The target was a putative group I salivary lipocalin from Rhipicephalus ticks: MIAGRRIRGAAKYAVLMILLQFGQSNYIRDYEDISKFYSQDARVETLYTTMGPGECKVDKVTKAYGVNVQFTRHFHSKHTLHLMGHFVNHRHRWYSVELDTMDVKKKDGSYYSTERLLHIFANGNCGIFSITRNWGGRGNQYELRVKNGYNGYGKCYSRFELDTKRAGVFKKIKPCKNKR

The starting binder was a 70-residue minibinder of four helices: GLLSQKPLSQIRFVIEMMRDDKEILDSVSKEILYRLYDFLESRLEVPGETDEARDVANDAQDFVKKVILQ

In silico complex, binder last:
Amino acid sequence: MIAGRRIRGAAKYAVLMILLQFGQSNYIRDYEDISKFYSQDARVETLYTTMGPGECKVDKVTKAYGVNVQFTRHFHSKHTLHLMGHFVNHRHRWYSVELDTMDVKKKDGSYYSTERLLHIFANGNCGIFSITRNWGGRGNQYELRVKNGYNGYGKCYSRFELDTKRAGVFKKIKPCKNKR
Amino acid sequence: GLLSQKPLSQIRFVIEMMRDDKEILDSVSKEILYRLYDFLESRLEVPGETDEARDVANDAQDFVKKVILQ
Repeated sequence: MIAGRRIRGAAKYAVLMILLQFGQSNYIRDYEDISKFYSQDARVETLYTTMGPGECKVDKVTKAYGVNVQFTRHFHSKHTLHLMGHFVNHRHRWYSVELDTMDVKKKDGSYYSTERLLHIFANGNCGIFSITRNWGGRGNQYELRVKNGYNGYGKCYSRFELDTKRAGVFKKIKPCKNKR
Repeated sequence: GLLSQKPLSQIRFVIEMMRDDKEILDSVSKEILYRLYDFLESRLEVPGETDEARDVANDAQDFVKKVILQ
């Protein structure tokens, strides 16, 4: 029916015009503060990773001071690394902004990873991290990490799914917990 | 800050149209869907929202996620 097609065309136009208004929204998400996640005595557990099951791990912060952190990384494979993190913001280093990134080195000073806290949920207990193992590279792998045994991650996991989908690594998500 | 009431009725309208009409849904780019998800997320963080507004935003966010992950 011609009248039905005209109404549908008008509805499509109205939907697109409304959605364009949302695209022009001045929504600005502040940088997260990774030092509040990797804080003194924090236990940070990886629940999901896109880097393979060998990257399932627990980080235990042994010393946090200023913009530096010392922690041990305990892989499920029983391998343990002693790592040093330095908090930075690679995009606004001349501004007074939150330090959302941890540049990680091994004890011998060699580069290990760059790990950026993208989003935080559950009052600081769940976070989405982007990760690269290439100095100067962009974070193209992702993890969902939780603090101190936190296990409720509804909106945190939803955001993790979106971030990994947008980055093209959604199909690489691996859970770190044994199924029951 | 409180969000205006118009965005909620507009959200309800666009979600219903996309849910009920695949041609409308297919005309919406993934980039726009991600921006809508971000907007809904920010709205859910605003204290003082009514239960109705929160329910609309949650339902819309769940739908947008489903479409994106398809």

All structures and binding outcomes here were computed, not measured. The site spanned two helical stretches of the target. One presented nonpolar Val15, Ile18, Leu19 and Phe22 to binder helices 1 to 3. The other presented Leu162, among charged Lys155, Arg159, Glu161, Lys165 and Arg166, to helices 3 and 4. Each variant was compared with its parent, the best design so far, and mutations were carried forward only where stated.

In Asp21Tyr + Asn58Trp, aromatics replaced a loop aspartate paired with target Arg8 and a helix 4 asparagine hydrogen-bonded to target Lys155. When they were introduced, predicted binding declined sharply. No reliable complex emerged, perhaps because two compact polar partners for basic residues had been lost together.

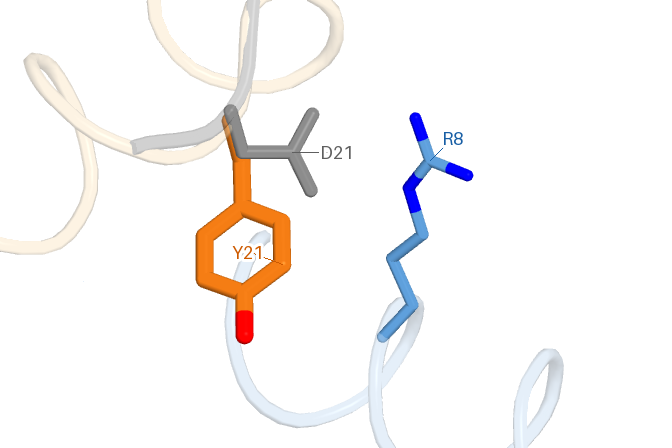
Asp21Tyr laid onto the parent's pose near target Arg8, with the old side chain gray, the new one orange and the target blue. Each close-up shows one of several predicted models, with close polar atoms joined by dashes; the description keeps to bonds found in a majority of the models.

Asp21Pro + Phe39Arg altered the same aspartate and a helix 3 ring lying against target Phe22. The prediction was a large regression from the parent, with no dependable placement of the binder. Proline cannot form a salt bridge and arginine brings charge to a nonpolar contact, so either could have been responsible.

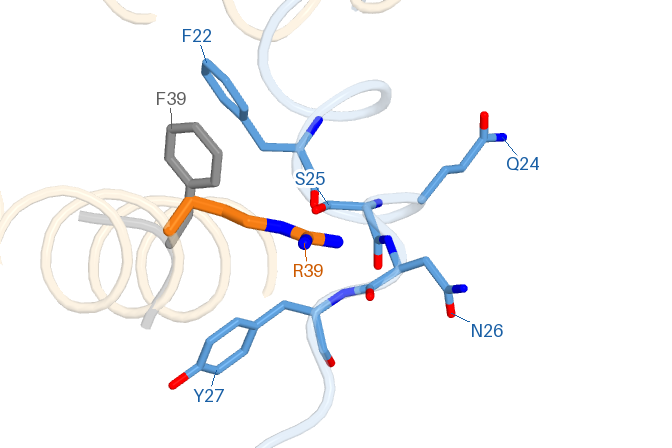
Phe39Arg on the parent's pose, with target Phe22 and Gln24 to Tyr27.

Ile32Thr + Gln61Lys changed a helix 3 contact with target Leu19 and a helix 4 hydrogen bond to target Lys155. The result was much poorer predicted binding and an uncertain pose. Threonine may have covered the leucine less well, and the two lysines may have repelled each other.

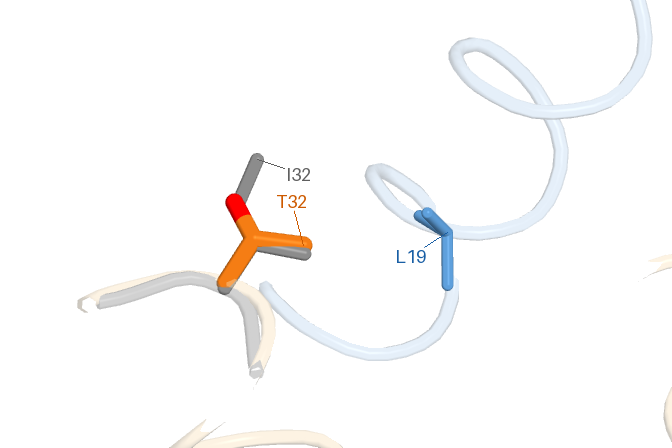
Ile32Thr on the parent's pose, beside target Leu19.

Ile11Met + Glu31Arg replaced a helix 1 isoleucine touching target Phe22 and a helix 3 glutamate paired with target Arg166. Together they appeared to disfavor binding in the model. Methionine still reached Phe22, whereas arginine found no lasting partner, making the charge reversal the likelier cause.

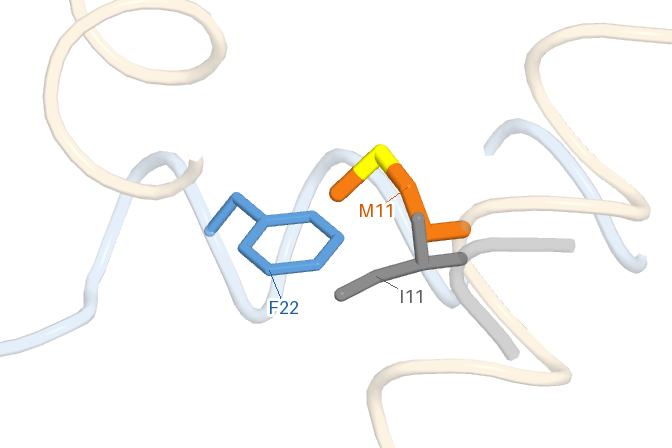
Ile11Met beside target Phe22.

In Ser42Thr + Leu69Lys, the helix 3 serine had only grazed target Tyr27, while the helix 4 leucine had rested against target Glu161, Lys165 and Phe170. Judged against the parent, the pair conferred greatly diminished predicted binding. The binder could not be placed reliably, possibly because lysine put a positive charge beside target Lys165.

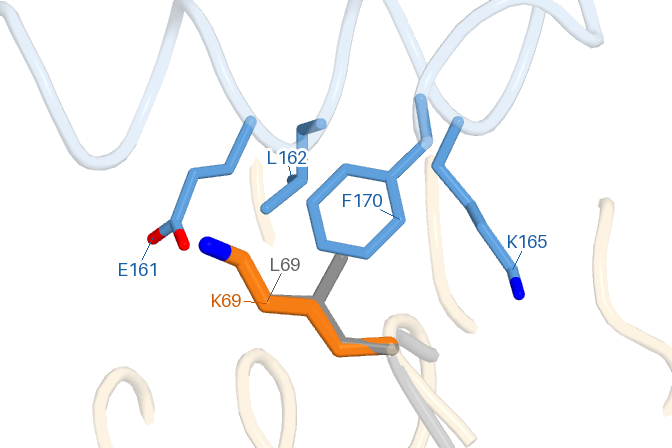
Leu69Lys on the parent's pose, among target Glu161, Leu162, Lys165 and Phe170.

Leu36Tyr + Gln61Tyr enlarged the helix 3 leucine touching target Phe22 and the glutamine bonded to target Lys155. With both tyrosines, the binder was expected to bind far more loosely. No trustworthy structure showed which ring was poorly tolerated.

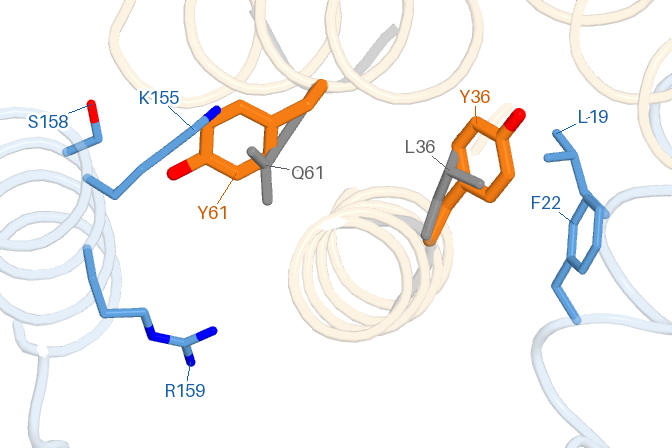
Leu36Tyr + Gln61Tyr on the parent's pose, near target Leu19, Phe22 and Lys155.

Leu36Phe + Leu69Lys replaced two leucines, one against target Phe22 and one reaching target Phe170. Predicted binding declined, and the binder shifted. Its Phe36 met target Leu19 and Phe22, but its Lys69 held no steady contact and its Tyr34 left target Leu162 and Arg166. These losses cast suspicion on the lysine.

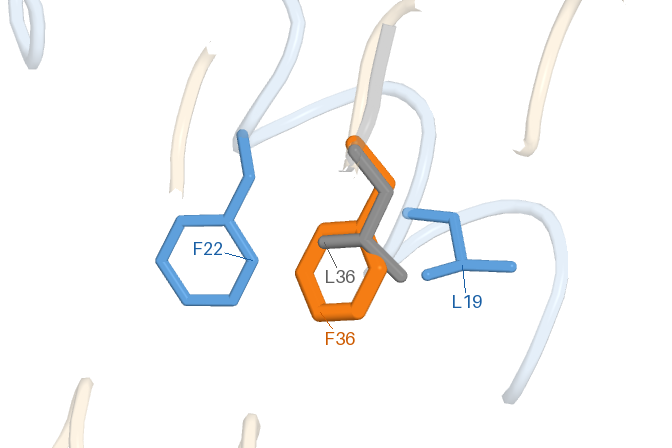
Leu36Phe with target Leu19 and Phe22, the parent laid onto the new pose.

Tyr34Glu + Lys65Val changed two neighbors of target Leu162. The helix 3 tyrosine had also engaged target Arg166, and the helix 4 lysine target Ser158 and Glu161. The variant was a severe computed regression and gave no credible pose. Shortening both side chains may have left Leu162 poorly covered.

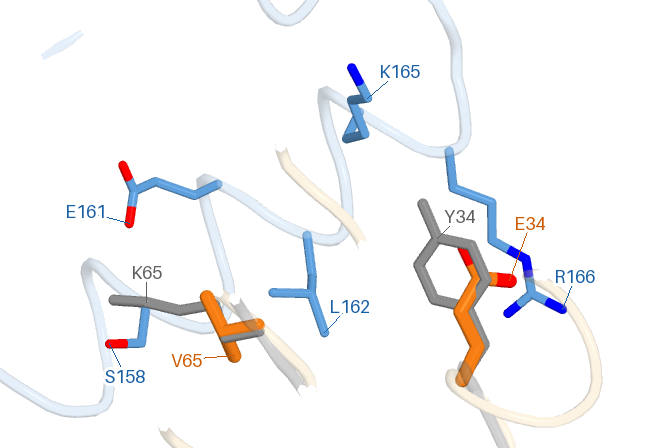
Tyr34Glu + Lys65Val on the parent's pose, with target Ser158, Glu161, Leu162 and Arg166.

Glu41Trp replaced a helix 3 glutamate that formed salt bridges with target Arg29 and Arg159 and touched target Phe121. On its own, it strongly disfavored predicted binding, leaving the pose unresolved. A bulky, neutral indole presumably could not substitute for a carboxylate between two arginines.

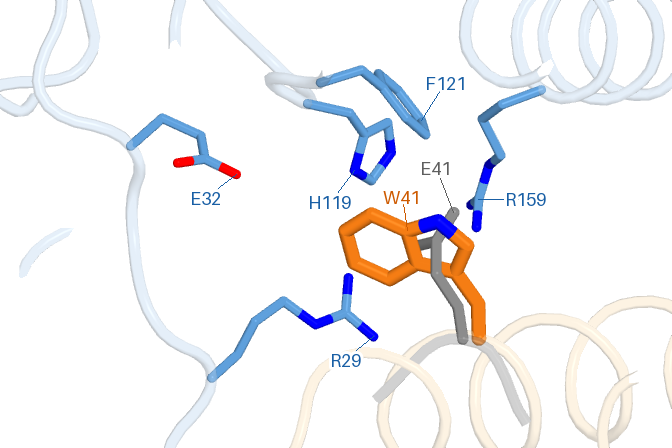
Glu41Trp among target Arg29, Phe121 and Arg159.

Phe39Val + Glu41Trp combined that mutation with removal of a ring contacting target Phe22. It conferred much weaker modelled binding, again without a reliable complex. Because tryptophan alone had sufficed for a large loss, little could be concluded about valine.

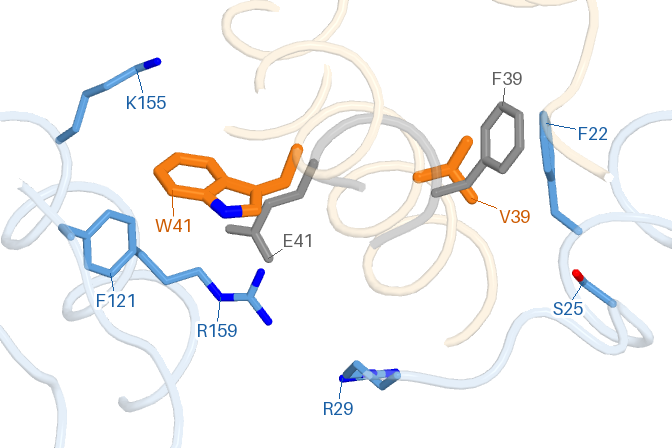
Phe39Val + Glu41Trp with target Phe22, Arg29, Phe121 and Arg159.

Tyr34Ile + Leu69Lys altered the tyrosine lying on target Leu162 and Arg166 and the leucine beside target Lys165. This binder was predicted to bind much more loosely, and its position was uncertain. Isoleucine may have lacked the ring's reach, although the lysine had also appeared in two other weaker variants.

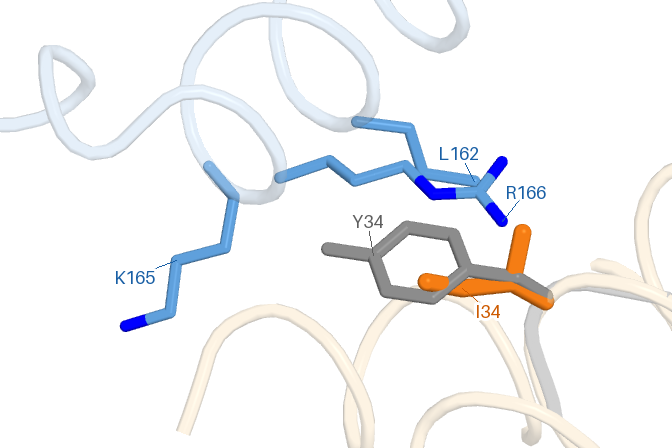
Tyr34Ile on the parent's pose, with target Leu162, Lys165 and Arg166.

Tyr34Glu changed only that tyrosine, with its packing and its hydrogen bond to the backbone of target Arg166. Computed binding fell steeply, and no convincing pose remained. Despite the basic residues nearby, an acid was apparently no replacement for the broad aromatic surface.

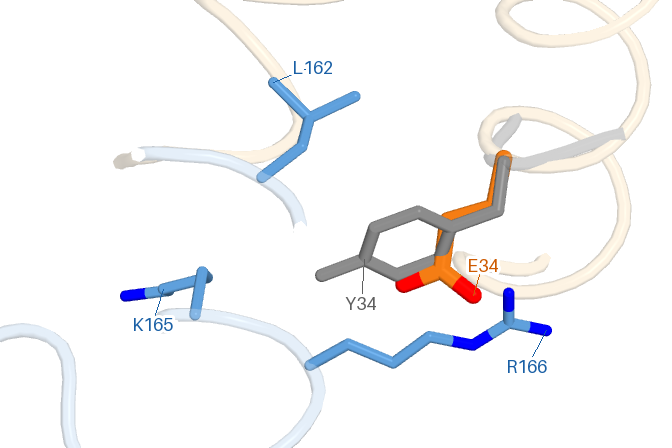
Tyr34Glu on the parent's pose, with target Leu162, Lys165 and Arg166.

Lys65His + Ile68Leu changed two helix 4 residues touching target Leu162, the lysine also bonding to target Ser158 and Glu161. The prediction was an improvement, and the variant became the parent. Both residues still met Leu162, and His65 hydrogen-bonded to Glu161 and the Ser158 backbone. Binder Leu69 gained contact with Leu162, while binder Tyr34 lost that contact and its bond to the target backbone. Helix 4 may have seated better, though neither mutation could be credited separately.

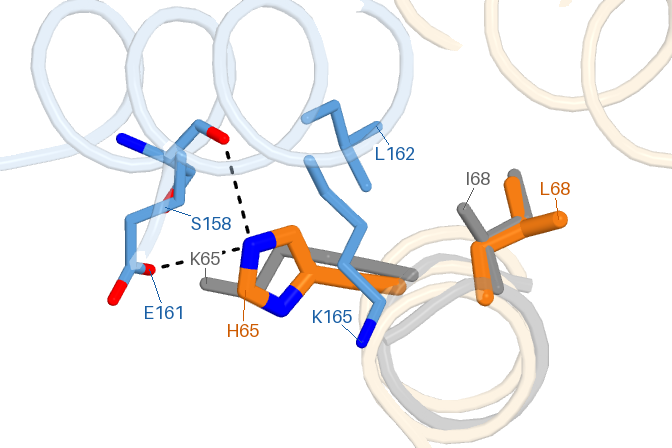
Lys65His + Ile68Leu with target Ser158, Glu161, Leu162 and Lys165.

Arg35Asn + Asp38Ile, in helix 3, replaced an arginine resting on target Gly23 and an aspartate paired with target Arg159. Predicted binding improved, and both were carried forward. Asn35 kept the Gly23 contact and bonded through its backbone to target Asn26, while Ile38 lay against Asn26 and Arg159. Binder Tyr34 gained hydrogen bonds to target Arg159 and Asp163. The new packing and bonds plausibly outweighed the lost salt bridge.

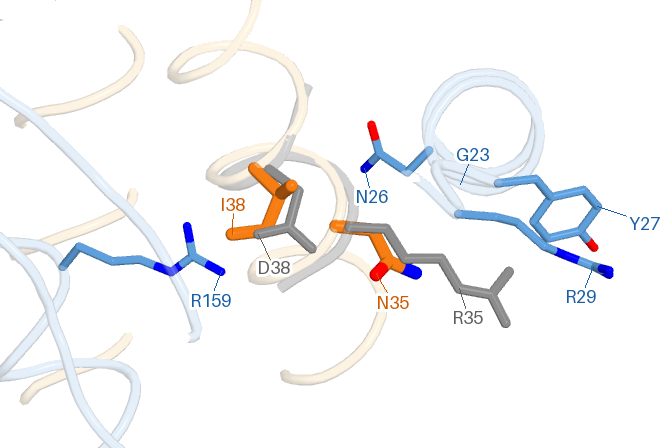
Arg35Asn + Asp38Ile with target Gly23, Asn26 and Arg159.

Leu36Phe enlarged a leucine that now touched target Leu19 and Phe22. Taken alone, it favored binding in the model and joined the parent. The ring kept both contacts, and binder Pro7 and Gln10 gained contact with Phe22, suggesting a snugger fit over the nonpolar patch. This was consistent with Leu69Lys having spoiled the earlier pairing, although the parents differed.

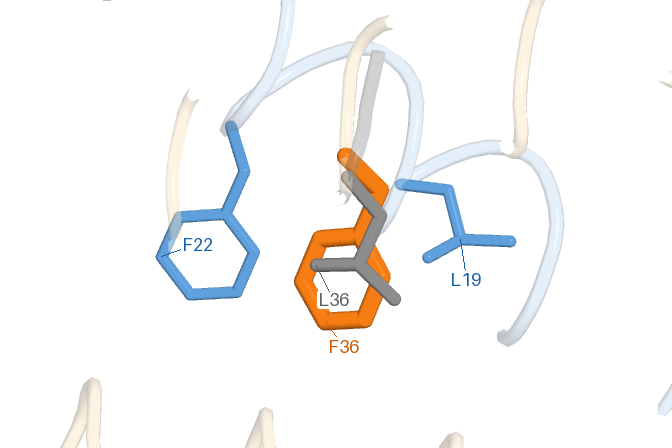
Leu36Phe beside target Leu19 and Phe22.

Ile38Thr + Phe39Leu shrank the side chains lying against target Arg159 and Phe22, respectively. Relative to the parent, it conferred diminished predicted binding. Thr38 hydrogen-bonded to Arg159 and Leu39 still met Phe22, but polar links to target Gln21 and Lys12 disappeared elsewhere. The smaller residues probably buried less surface.

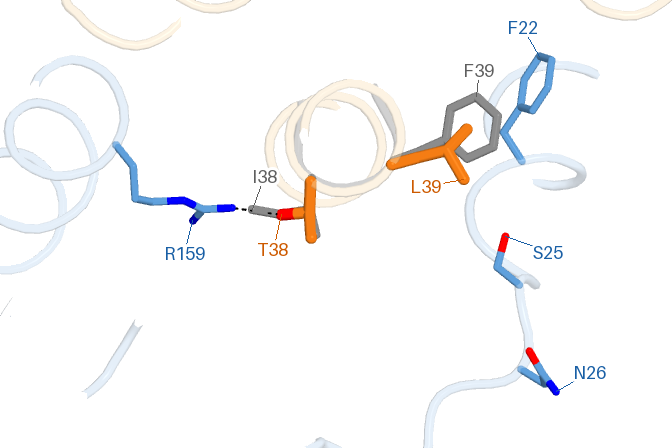
Ile38Thr + Phe39Leu with target Phe22, Asn26 and Arg159.

Leu69Trp replaced the leucine nestled among target Glu161, Leu162, Lys165 and Phe170. The resulting binder was predicted to bind far more loosely. It moved, leaving the tryptophan just brushing target His90 and Arg93, and binder Tyr34 lost its hydrogen bonds. The indole was probably too large for the leucine's niche.

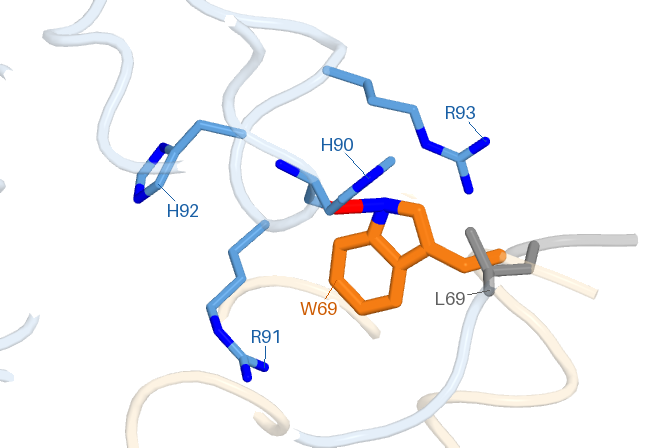
Leu69Trp near target His90 to Arg93, the parent laid onto the new pose.

Asp62Asn + Leu68Arg changed a helix 4 aspartate that scarcely reached target Lys155 and a leucine contacting target Leu162. Predicted binding dropped sharply, with no dependable pose. Arginine's charge against the nonpolar Leu162 seemed the likelier cause, though it was not tested alone.

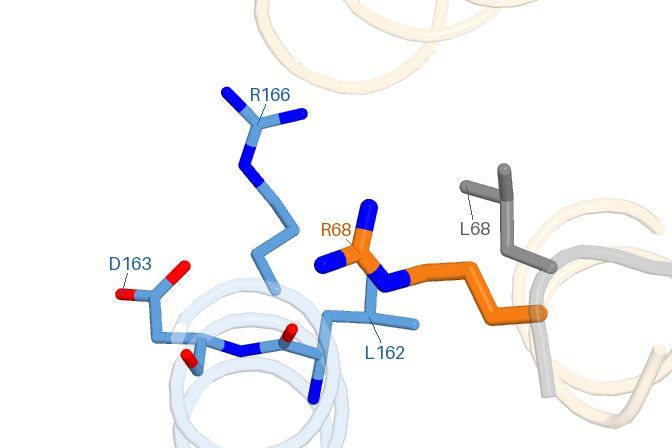
Leu68Arg on the parent's pose, with target Leu162, Asp163 and Arg166.

The best design, predicted to bind far better than the start, carried Arg35Asn + Leu36Phe + Asp38Ile + Lys65His + Ile68Leu: GLLSQKPLSQIRFVIEMMRDDKEILDSVSKEILYNFYIFLESRLEVPGETDEARDVANDAQDFVHKVLLQ

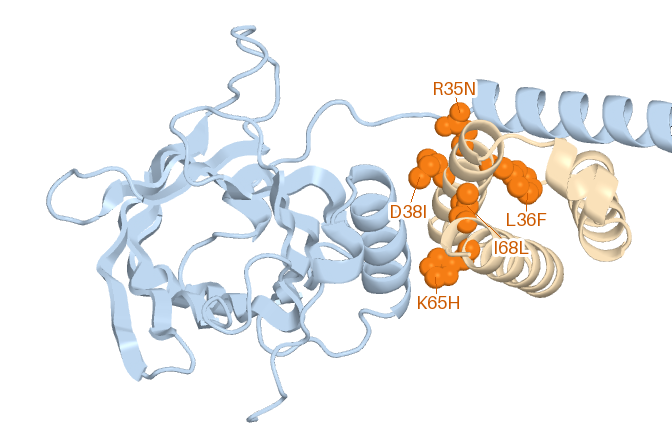
The final complex, with the target pale blue, the binder pale orange and the side chains changed from the start as orange spheres.

Overall, the predictions favored close-fitting nonpolar cover on both target patches. Binder Ile11, Val14, Ile32, Phe36 and Phe39 covered the surface around target Leu19 and Phe22, with phenylalanine preferred to leucine at position 36. Around target Leu162, the favored binder residues were aromatic Tyr34, the His65 and Leu68 pair, and a moderately sized leucine at 69. Acids at binder positions 21, 31 and 41 met target Arg8, Arg166 and Arg159, with the clearest evidence for Glu41, whereas position 38 did well as isoleucine alongside Asn35. The predictions disfavored tryptophan at 41 or 69 and glutamate at 34. Less certainly, because these came only in paired mutations, they also disfavored losing Asp21 or adding positive charge at 31, 39, 61, 68 or 69.